# Nanobody substitutions against an archaeal reverse transcriptase domain-containing protein

The target is a reverse transcriptase domain-containing protein from Archaea, or possibly one domain of it.

Target sequence: MIAVDTKSAYDCIEADMRAIVGDMAPAMLRKRLRDVHADVANLTREDLEKIVVLLRDRTFPSILGADGAQAKAVQYLAWIGDGP

Starting nanobody, numbered sequentially along the chain: EVQLVESGGGLVQPGGSLRLSCAASGFSISSYYSIGWVRRAPGKGEELVAYLYVRLDITWYADSVKGRFTISADISKNTAYLQMNSLRVEDTAVYYCARVKRSAVSVGGVDYWGQGTLVTVSS

In silico complex, binder last:
Amino acid sequence: MIAVDTKSAYDCIEADMRAIVGDMAPAMLRKRLRDVHADVANLTREDLEKIVVLLRDRTFPSILGADGAQAKAVQYLAWIGDGP
Amino acid sequence: EVQLVESGGGLVQPGGSLRLSCAASGFSISSYYSIGWVRRAPGKGEELVAYLYVRLDITWYADSVKGRFTISADISKNTAYLQMNSLRVEDTAVYYCARVKRSAVSVGGVDYWGQGTLVTVSS
Repeated sequence: MIAVDTKSAYDCIEADMRAIVGDMAPAMLRKRLRDVHADVANLTREDLEKIVVLLRDRTFPSILGADGAQAKAVQYLAWIGDGP
Repeated sequence: EVQLVESGGGLVQPGGSLRLSCAASGFSISSYYSIGWVRRAPGKGEELVAYLYVRLDITWYADSVKGRFTISADISKNTAYLQMNSLRVEDTAVYYCARVKRSAVSVGGVDYWGQGTLVTVSS
């Protein structure tokens, strides 16, 4: 899936996280928004890329292991799409 | 023009190691493109074995090589590497350095290919 814009990619990531961790997914993702000093209304592509790195490094390893965390980072990067 | 020049292929015994290099020109390896290694082995098609998005240090490996191969980059030399350890006869192939769209982690995402370097794993 290639998202049309940054908000669409964010929504896809949240939905995938919900399949993994259930109803905690929105809160877990909002924490990463706070970590990068962003909110959904002003979310940039660069902010979302930083969030993907934080998910790989801080969120997913304890849930999916290191290999699973990398796989999700690859998947989510692809959804954000190509750069400028 | 975009060019990818591989080196480091050769003959090695099973259990041995080899390091491939990919010198890139015409673009930065720290750009929004990714670098990959694709191999063509006898009796098989093209297989993406390793992938690196240098900007965010995001990697992927095929299950066939995971734990044995490591992709890396040296931005100052605009060069990517594939360290191949614990080599097996089935790793025998021509290895191509490839520029890959970060949105497509697959052979289908390749837009520039190197000429290839032959790796032969044999007793």

All structures and binding outcomes here are computed predictions rather than measurements.

## The binder's CDR1 and CDR3

Might a mutant with Y to R at position 33 and S to G at position 34 in CDR1, plus G to S at position 108 in CDR3, be expected to bind more poorly than the starting nanobody?

Result: No; it is predicted to bind better, and it becomes the best design so far. The starting nanobody cannot be placed reliably on the target, whereas this mutant can. Yet binder R33 only grazes target D82, and binder G34 and S108 make no lasting contact. The contacts do not explain the gain, and no single substitution can take the credit.

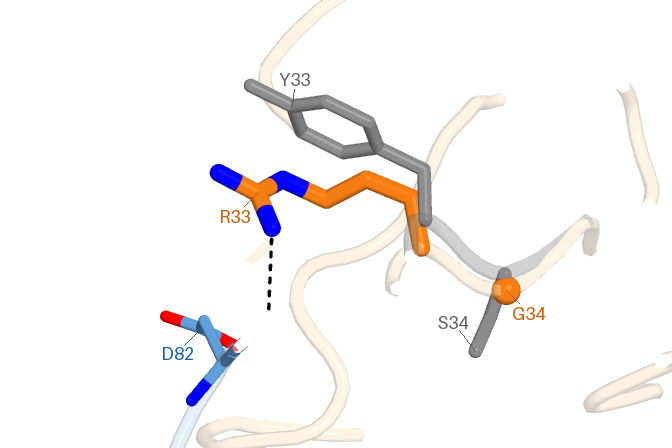
Y to R at position 33 and S to G at position 34 near target D82, with old side chains gray, new ones orange and target residues blue. Only one of the repeated predictions is pictured each time, with dashes for its possible hydrogen bonds; the text counts only contacts that most of the models share.

What happens to binding with S to T at position 28, in CDR1?

Result: It is predicted to stay about the same. Neither side chain keeps in contact with the target, so the added methyl group probably has little to help or hinder. The binder keeps S28.

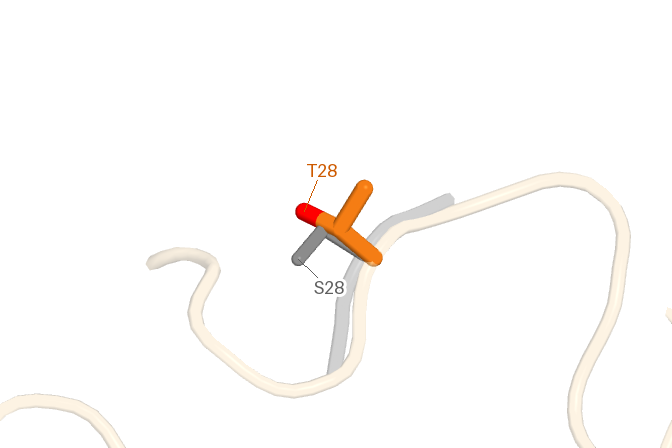
S to T at position 28, with no target residue close enough to be drawn.

## The target's D82 loop and the helix beside it

Does S to I at position 103, in CDR3, improve binding, or is it a liability?

Result: It is predicted to be a serious liability. Binder S103 rests against target I2 and G81 and hydrogen bonds to target D82 through both backbone and side chain. Isoleucine is bulkier and has no hydroxyl, and either difference could explain why the mutant finds no dependable placement.

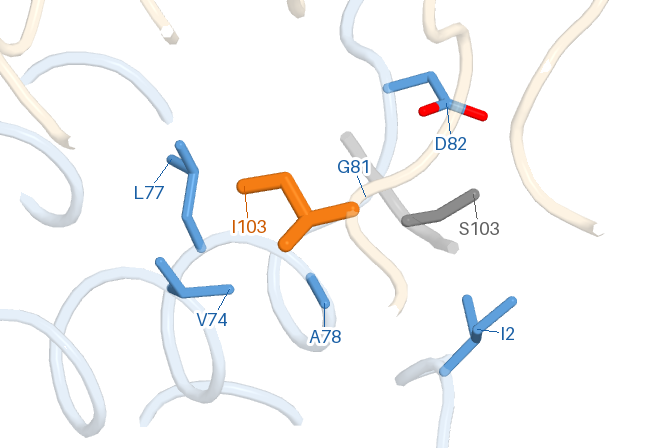
S to I at position 103, overlaid on the earlier design's pose, with target I2, G81 and D82.

Might R to H at position 102, next door in CDR3, be expected to weaken binding?

Result: Yes, much poorer binding is expected. Binder R102 lies against target L77, G81 and D82, hydrogen bonds to the latter two, and forms a salt bridge with target E49, although it sits near the like charge of target R45. With histidine, no convincing complex emerges. Its short, mostly neutral side chain probably cannot replace the salt bridge, and its ring may fit poorly.

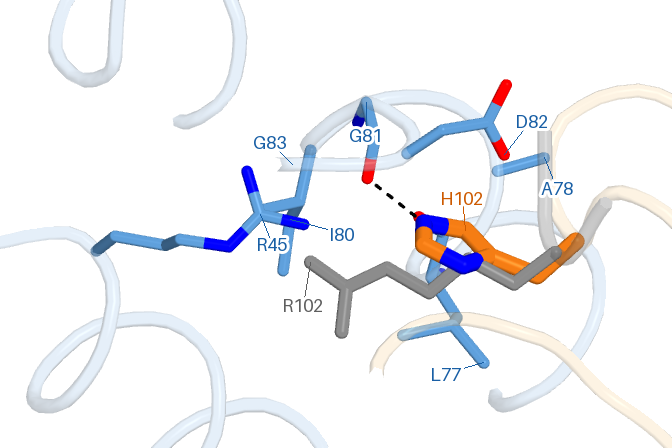
R to H at position 102, with target R45, L77, G81 and D82.

What happens to binding when R to Y at position 33 in CDR1 joins D to E at position 57 and I to M at position 58 in CDR2?

Result: Predicted binding falls steeply. In the best design so far, R33 grazes target D82, D57 makes a backbone hydrogen bond to target R56, and I58 nestles against target A73 and V74. The mutant has no well-defined position on the target. Flexible methionine may fit that nonpolar patch less snugly, but any of the three substitutions could be responsible.

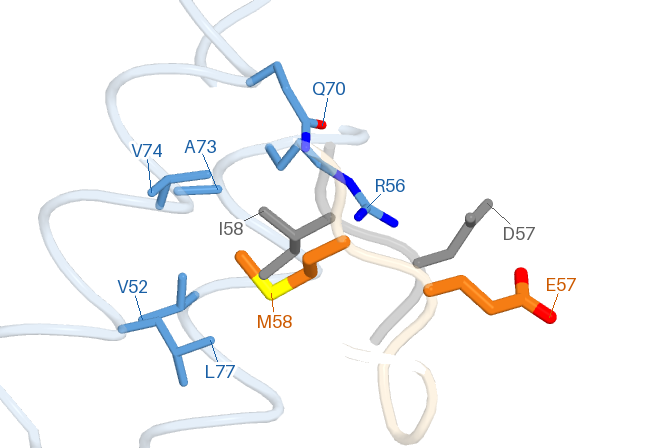
I to M at position 58 and D to E at position 57, with target R56, A73 and V74.

Is V to S at position 105, in CDR3, an improvement or a liability?

Result: It is a large liability in the prediction. Binder V105 meets target V74 on a helix, one hydrophobic side chain against another, and with serine the binding mode becomes uncertain. A small polar residue presumably cannot cover that surface as valine does.

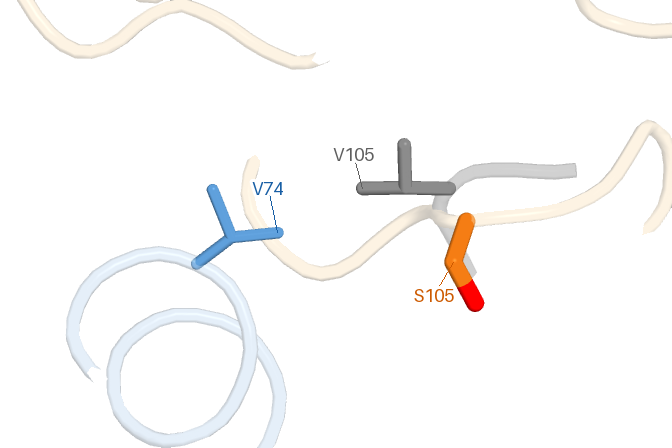
V to S at position 105, with target V74.

Might the mutant with S to R at position 103 be expected to bind more poorly?

Result: Yes, far poorer binding is expected, with no reliable arrangement of the two proteins. Arginine could in principle pair with the acidic target D82. But serine already hydrogen bonds to that residue at close range, and there may be no room for a long side chain beside target G81.

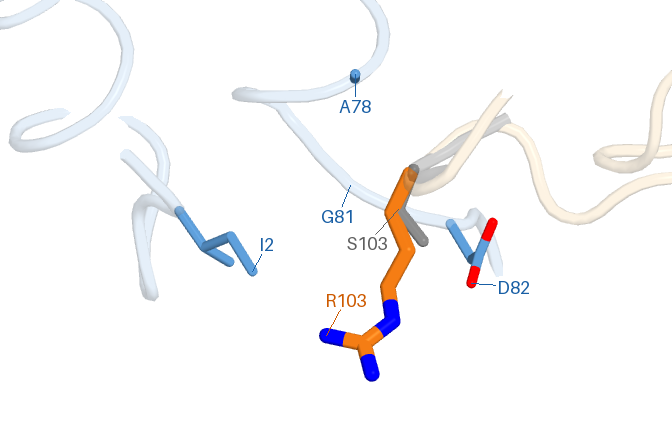
S to R at position 103, with target I2, A78, G81 and D82.

What happens to binding with R to K at position 33, in CDR1?

Result: It is expected to stay put. Binder R33 only brushes target D82, and lysine keeps the positive charge without holding any contact. That light touch therefore seems dispensable. The binder retains R33.

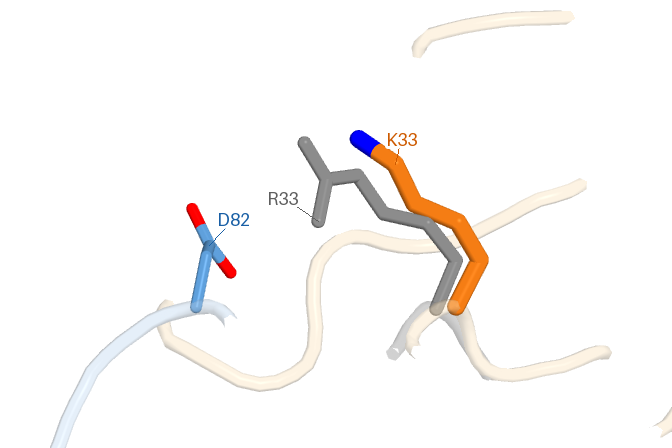
R to K at position 33, with target D82.

Does combining Y to W at position 32 in CDR1 with I to L at position 58 and T to S at position 59 in CDR2 improve binding, or is it a liability?

Result: The combination is predicted to be a major liability. Before the change, binder Y32 leans on target G83 and P84, binder I58 covers target A73 and V74, and the backbone of binder T59 hydrogen bonds to target Q70. Afterwards the nanobody has no trustworthy placement. Each substitution preserves chemical class while altering size or branching, so shape seems to matter, though we cannot say at which position.

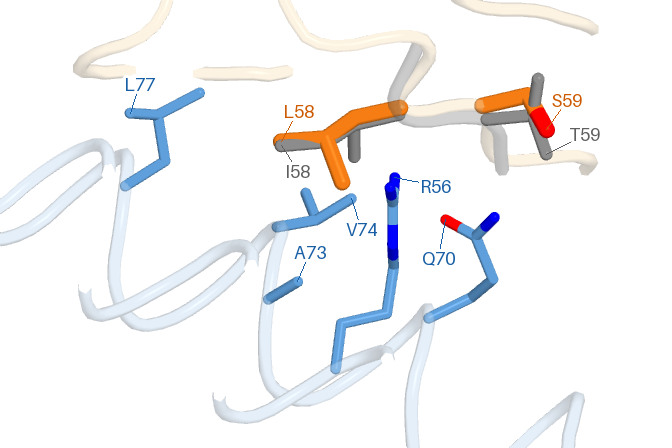
I to L at position 58 and T to S at position 59, with target Q70, A73 and V74.

Should we expect S to M at position 103 to weaken binding?

Result: Yes, predicted binding is much weaker, and the complex is again poorly defined. Methionine is unbranched and uncharged, so neither isoleucine's branching nor arginine's charge accounts for all the losses here. The likelier common cause is added bulk or the loss of serine's hydroxyl next to target D82.

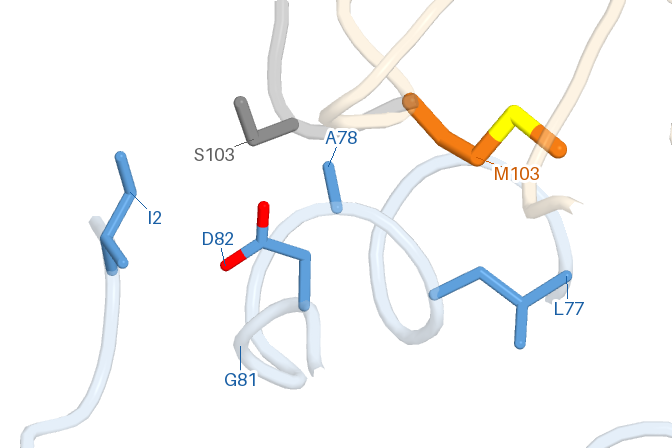
S to M at position 103, with target I2, G81 and D82.

## Around target R45 and E49

What happens to binding with R to V at position 102, in CDR3?

Result: Predicted binding goes up, and this mutant becomes the best design so far. Binder V102 keeps the packing against target L77, G81 and D82 and the backbone hydrogen bond to D82. It gives up arginine's hydrogen bond to target G81 and salt bridge with target E49, but also takes a positive charge away from target R45.

CDR2 now engages target E49, through a hydrogen bond from binder Y53, a salt bridge from R55 and packing from L56. Meanwhile, binder L56 leaves target L77, binder S103 leaves target I2, and binder T59 loses its backbone bond to target Q70. Less repulsion and new partners for E49 plausibly outweigh these losses. Histidine also removes most of the charge yet fares badly, so valine's compact shape probably matters too.

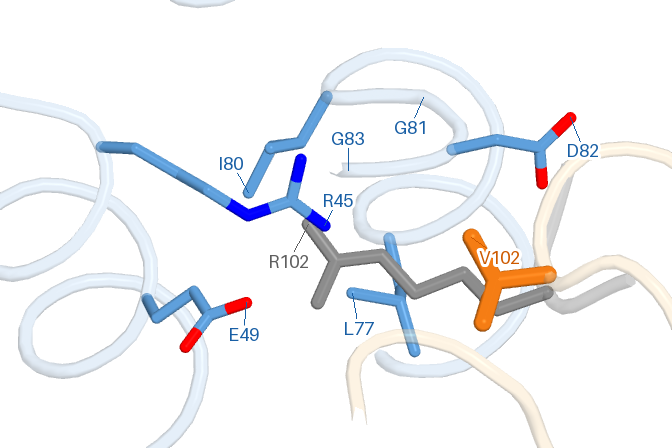
R to V at position 102, with target R45, E49, L77, G81 and D82.

Do R to K at position 55 and L to H at position 56 in CDR2, together with V to K at position 102, improve binding, or are they a liability?

Result: Together they are a severe predicted liability. Where binder R55 forms a salt bridge with target E49, K55 only skims target E46 and E49. Binder H56 keeps leucine's packing against target E49 and V53 and adds a backbone hydrogen bond to target R56. Binder K102 retains valine's contacts and restores the salt bridge to target E49 and the hydrogen bond to target G81. E49 may be better served from position 55 than from 102, although this mutant cannot separate the three effects.

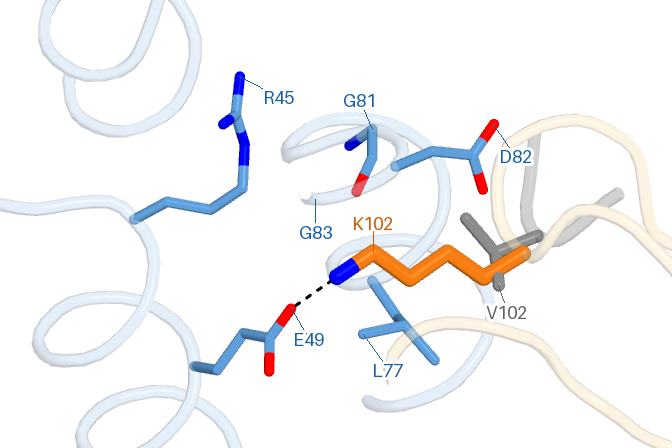
V to K at position 102, with target R45, E49, L77, G81 and D82.

## The rim and core of the interface

Might G to S at position 34, which restores the starting residue in CDR1, be expected to weaken binding?

Result: No; binding is predicted to improve, and S34 joins the best design so far. Neither residue holds a contact with the target, so the contacts offer no explanation. One possibility is that serine, with less backbone freedom than glycine, steadies the loop.

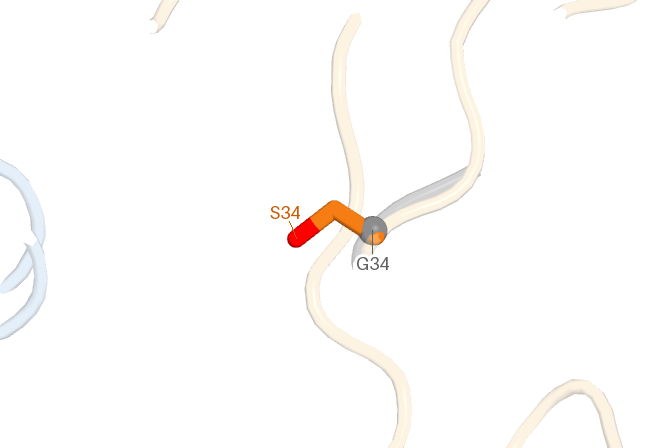
G to S at position 34, with no target residue near enough to be drawn.

What happens to binding with V to P at position 102?

Result: It stays about level in the prediction. Proline still rests against target L77 and D82, but loses valine's contact with target G81 and its backbone hydrogen bond to D82, consistent with proline having no backbone NH. Binder R33 now presses against target D82 and binder Y53 hydrogen bonds to target R45, which may compensate. The binder keeps V102.

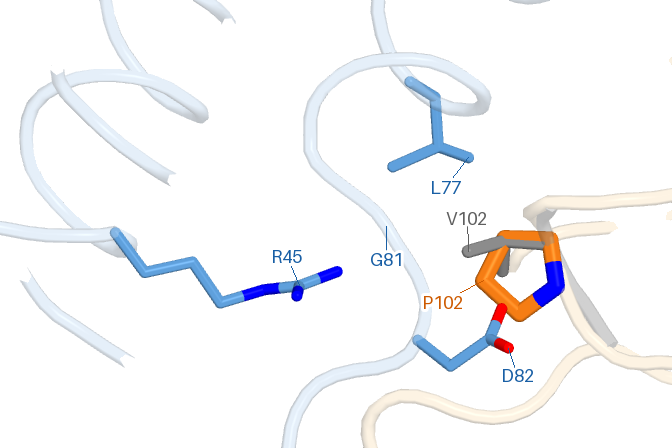
V to P at position 102, with target R45, L77, G81 and D82.

Does I to F at position 58, in CDR2, improve binding, or is it a liability?

Result: It is a heavy liability for predicted binding. Binder I58 by now covers target A73, V74 and L77, and phenylalanine reaches these plus target R56 and Q70. However, binder L56 and D57 lose their backbone hydrogen bonds to target R56, and binder T59 trades its side-chain bond to target Q70 for a backbone one. The larger ring may push CDR2 out of position even as it touches more of the target.

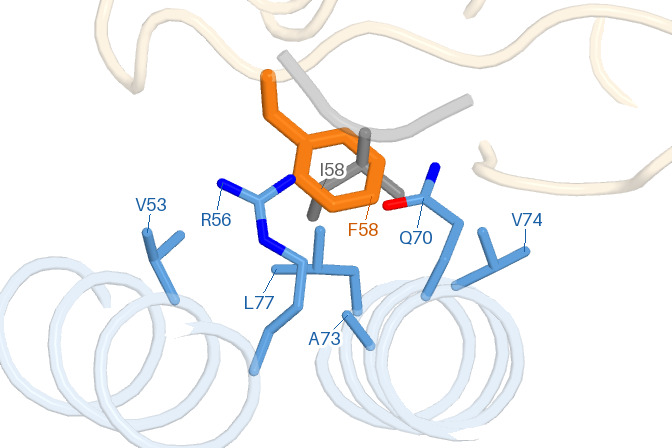
I to F at position 58, with target R56, Q70, A73, V74 and L77.

Might the mutant with Y to R at position 32, in CDR1, be expected to bind more poorly?

Result: Yes, poorer binding is expected. In the best design so far, Y32 lies against target R45 and P84. Arginine gains a salt bridge with target E46 and still touches R45, but it loses P84 and sets one positive charge beside another. The new pairing apparently does not repay those costs.

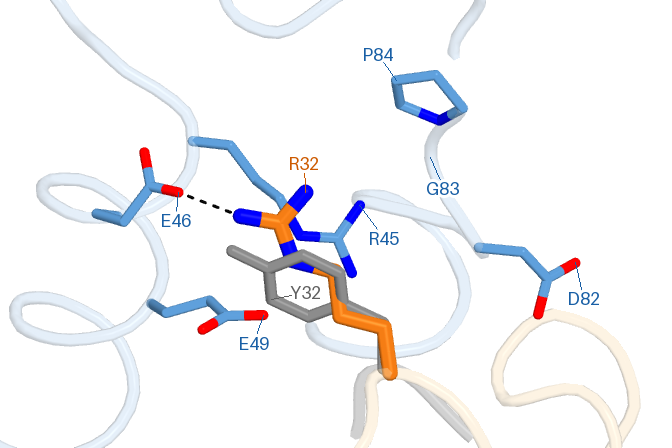
Y to R at position 32, with target R45, E46 and P84.

What happens to binding with S to L at position 103, in CDR3?

Result: It is predicted to drop sharply. Binder S103 still holds target D82 through backbone and side-chain hydrogen bonds, whereas the leucine mutant cannot be placed with any assurance. As with isoleucine, arginine and methionine, a larger side chain without a hydroxyl seems ill suited to this spot, and S103 stays.

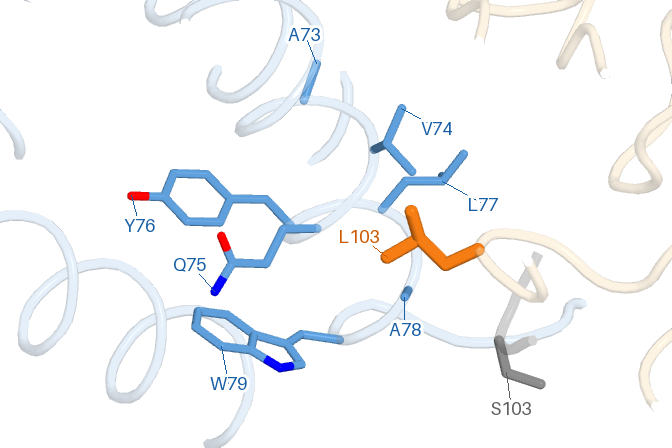
S to L at position 103, overlaid on the earlier design's pose, with target V74, L77 and A78.

## The interface as a whole

The best design overall carries Y to R at position 33, R to V at position 102 and G to S at position 108. It is predicted to bind far better than the starting nanobody, with a confidently modelled interface.

Final sequence: EVQLVESGGGLVQPGGSLRLSCAASGFSISSYRSIGWVRRAPGKGEELVAYLYVRLDITWYADSVKGRFTISADISKNTAYLQMNSLRVEDTAVYYCARVKVSAVSVSGVDYWGQGTLVTVSS

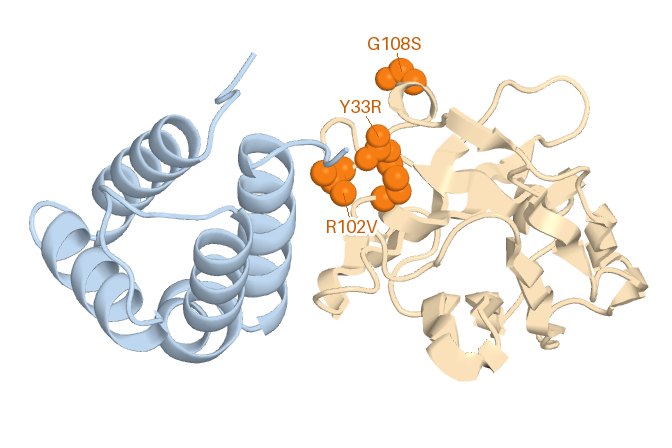
The whole final complex, with the target pale blue, the binder pale orange and side chains that differ from the start as orange spheres.

At the target's D82 loop, the predictions favor small CDR3 side chains. Binder position 102 does best with a compact nonpolar residue, valine or proline, against target L77. Position 103 favors serine, hydrogen bonded to target D82, which binder K101 also touches. Position 105 prefers valine to serine, although it is not among the final design's contacts.

Along the target's helices, the favored CDR2 surrounds target E49 with binder Y53, R55 and L56, offers backbone hydrogen bonds from positions 56 and 57 to target R56, and bonds binder T59 to target Q70. Binder I58 supplies a medium-sized hydrophobic side chain for target A73, V74 and L77. It is the only CDR2 residue changed on its own, so the other preferences there are less certain. In CDR1, the predictions favor tyrosine at 32 against target R45 and P84, accept arginine or lysine at 33, and prefer serine to glycine at 34.

The predictions argue against bulky side chains at binder position 103, histidine at 102, phenylalanine at 58, and positive charge beside target R45, even when that charge brings a salt bridge.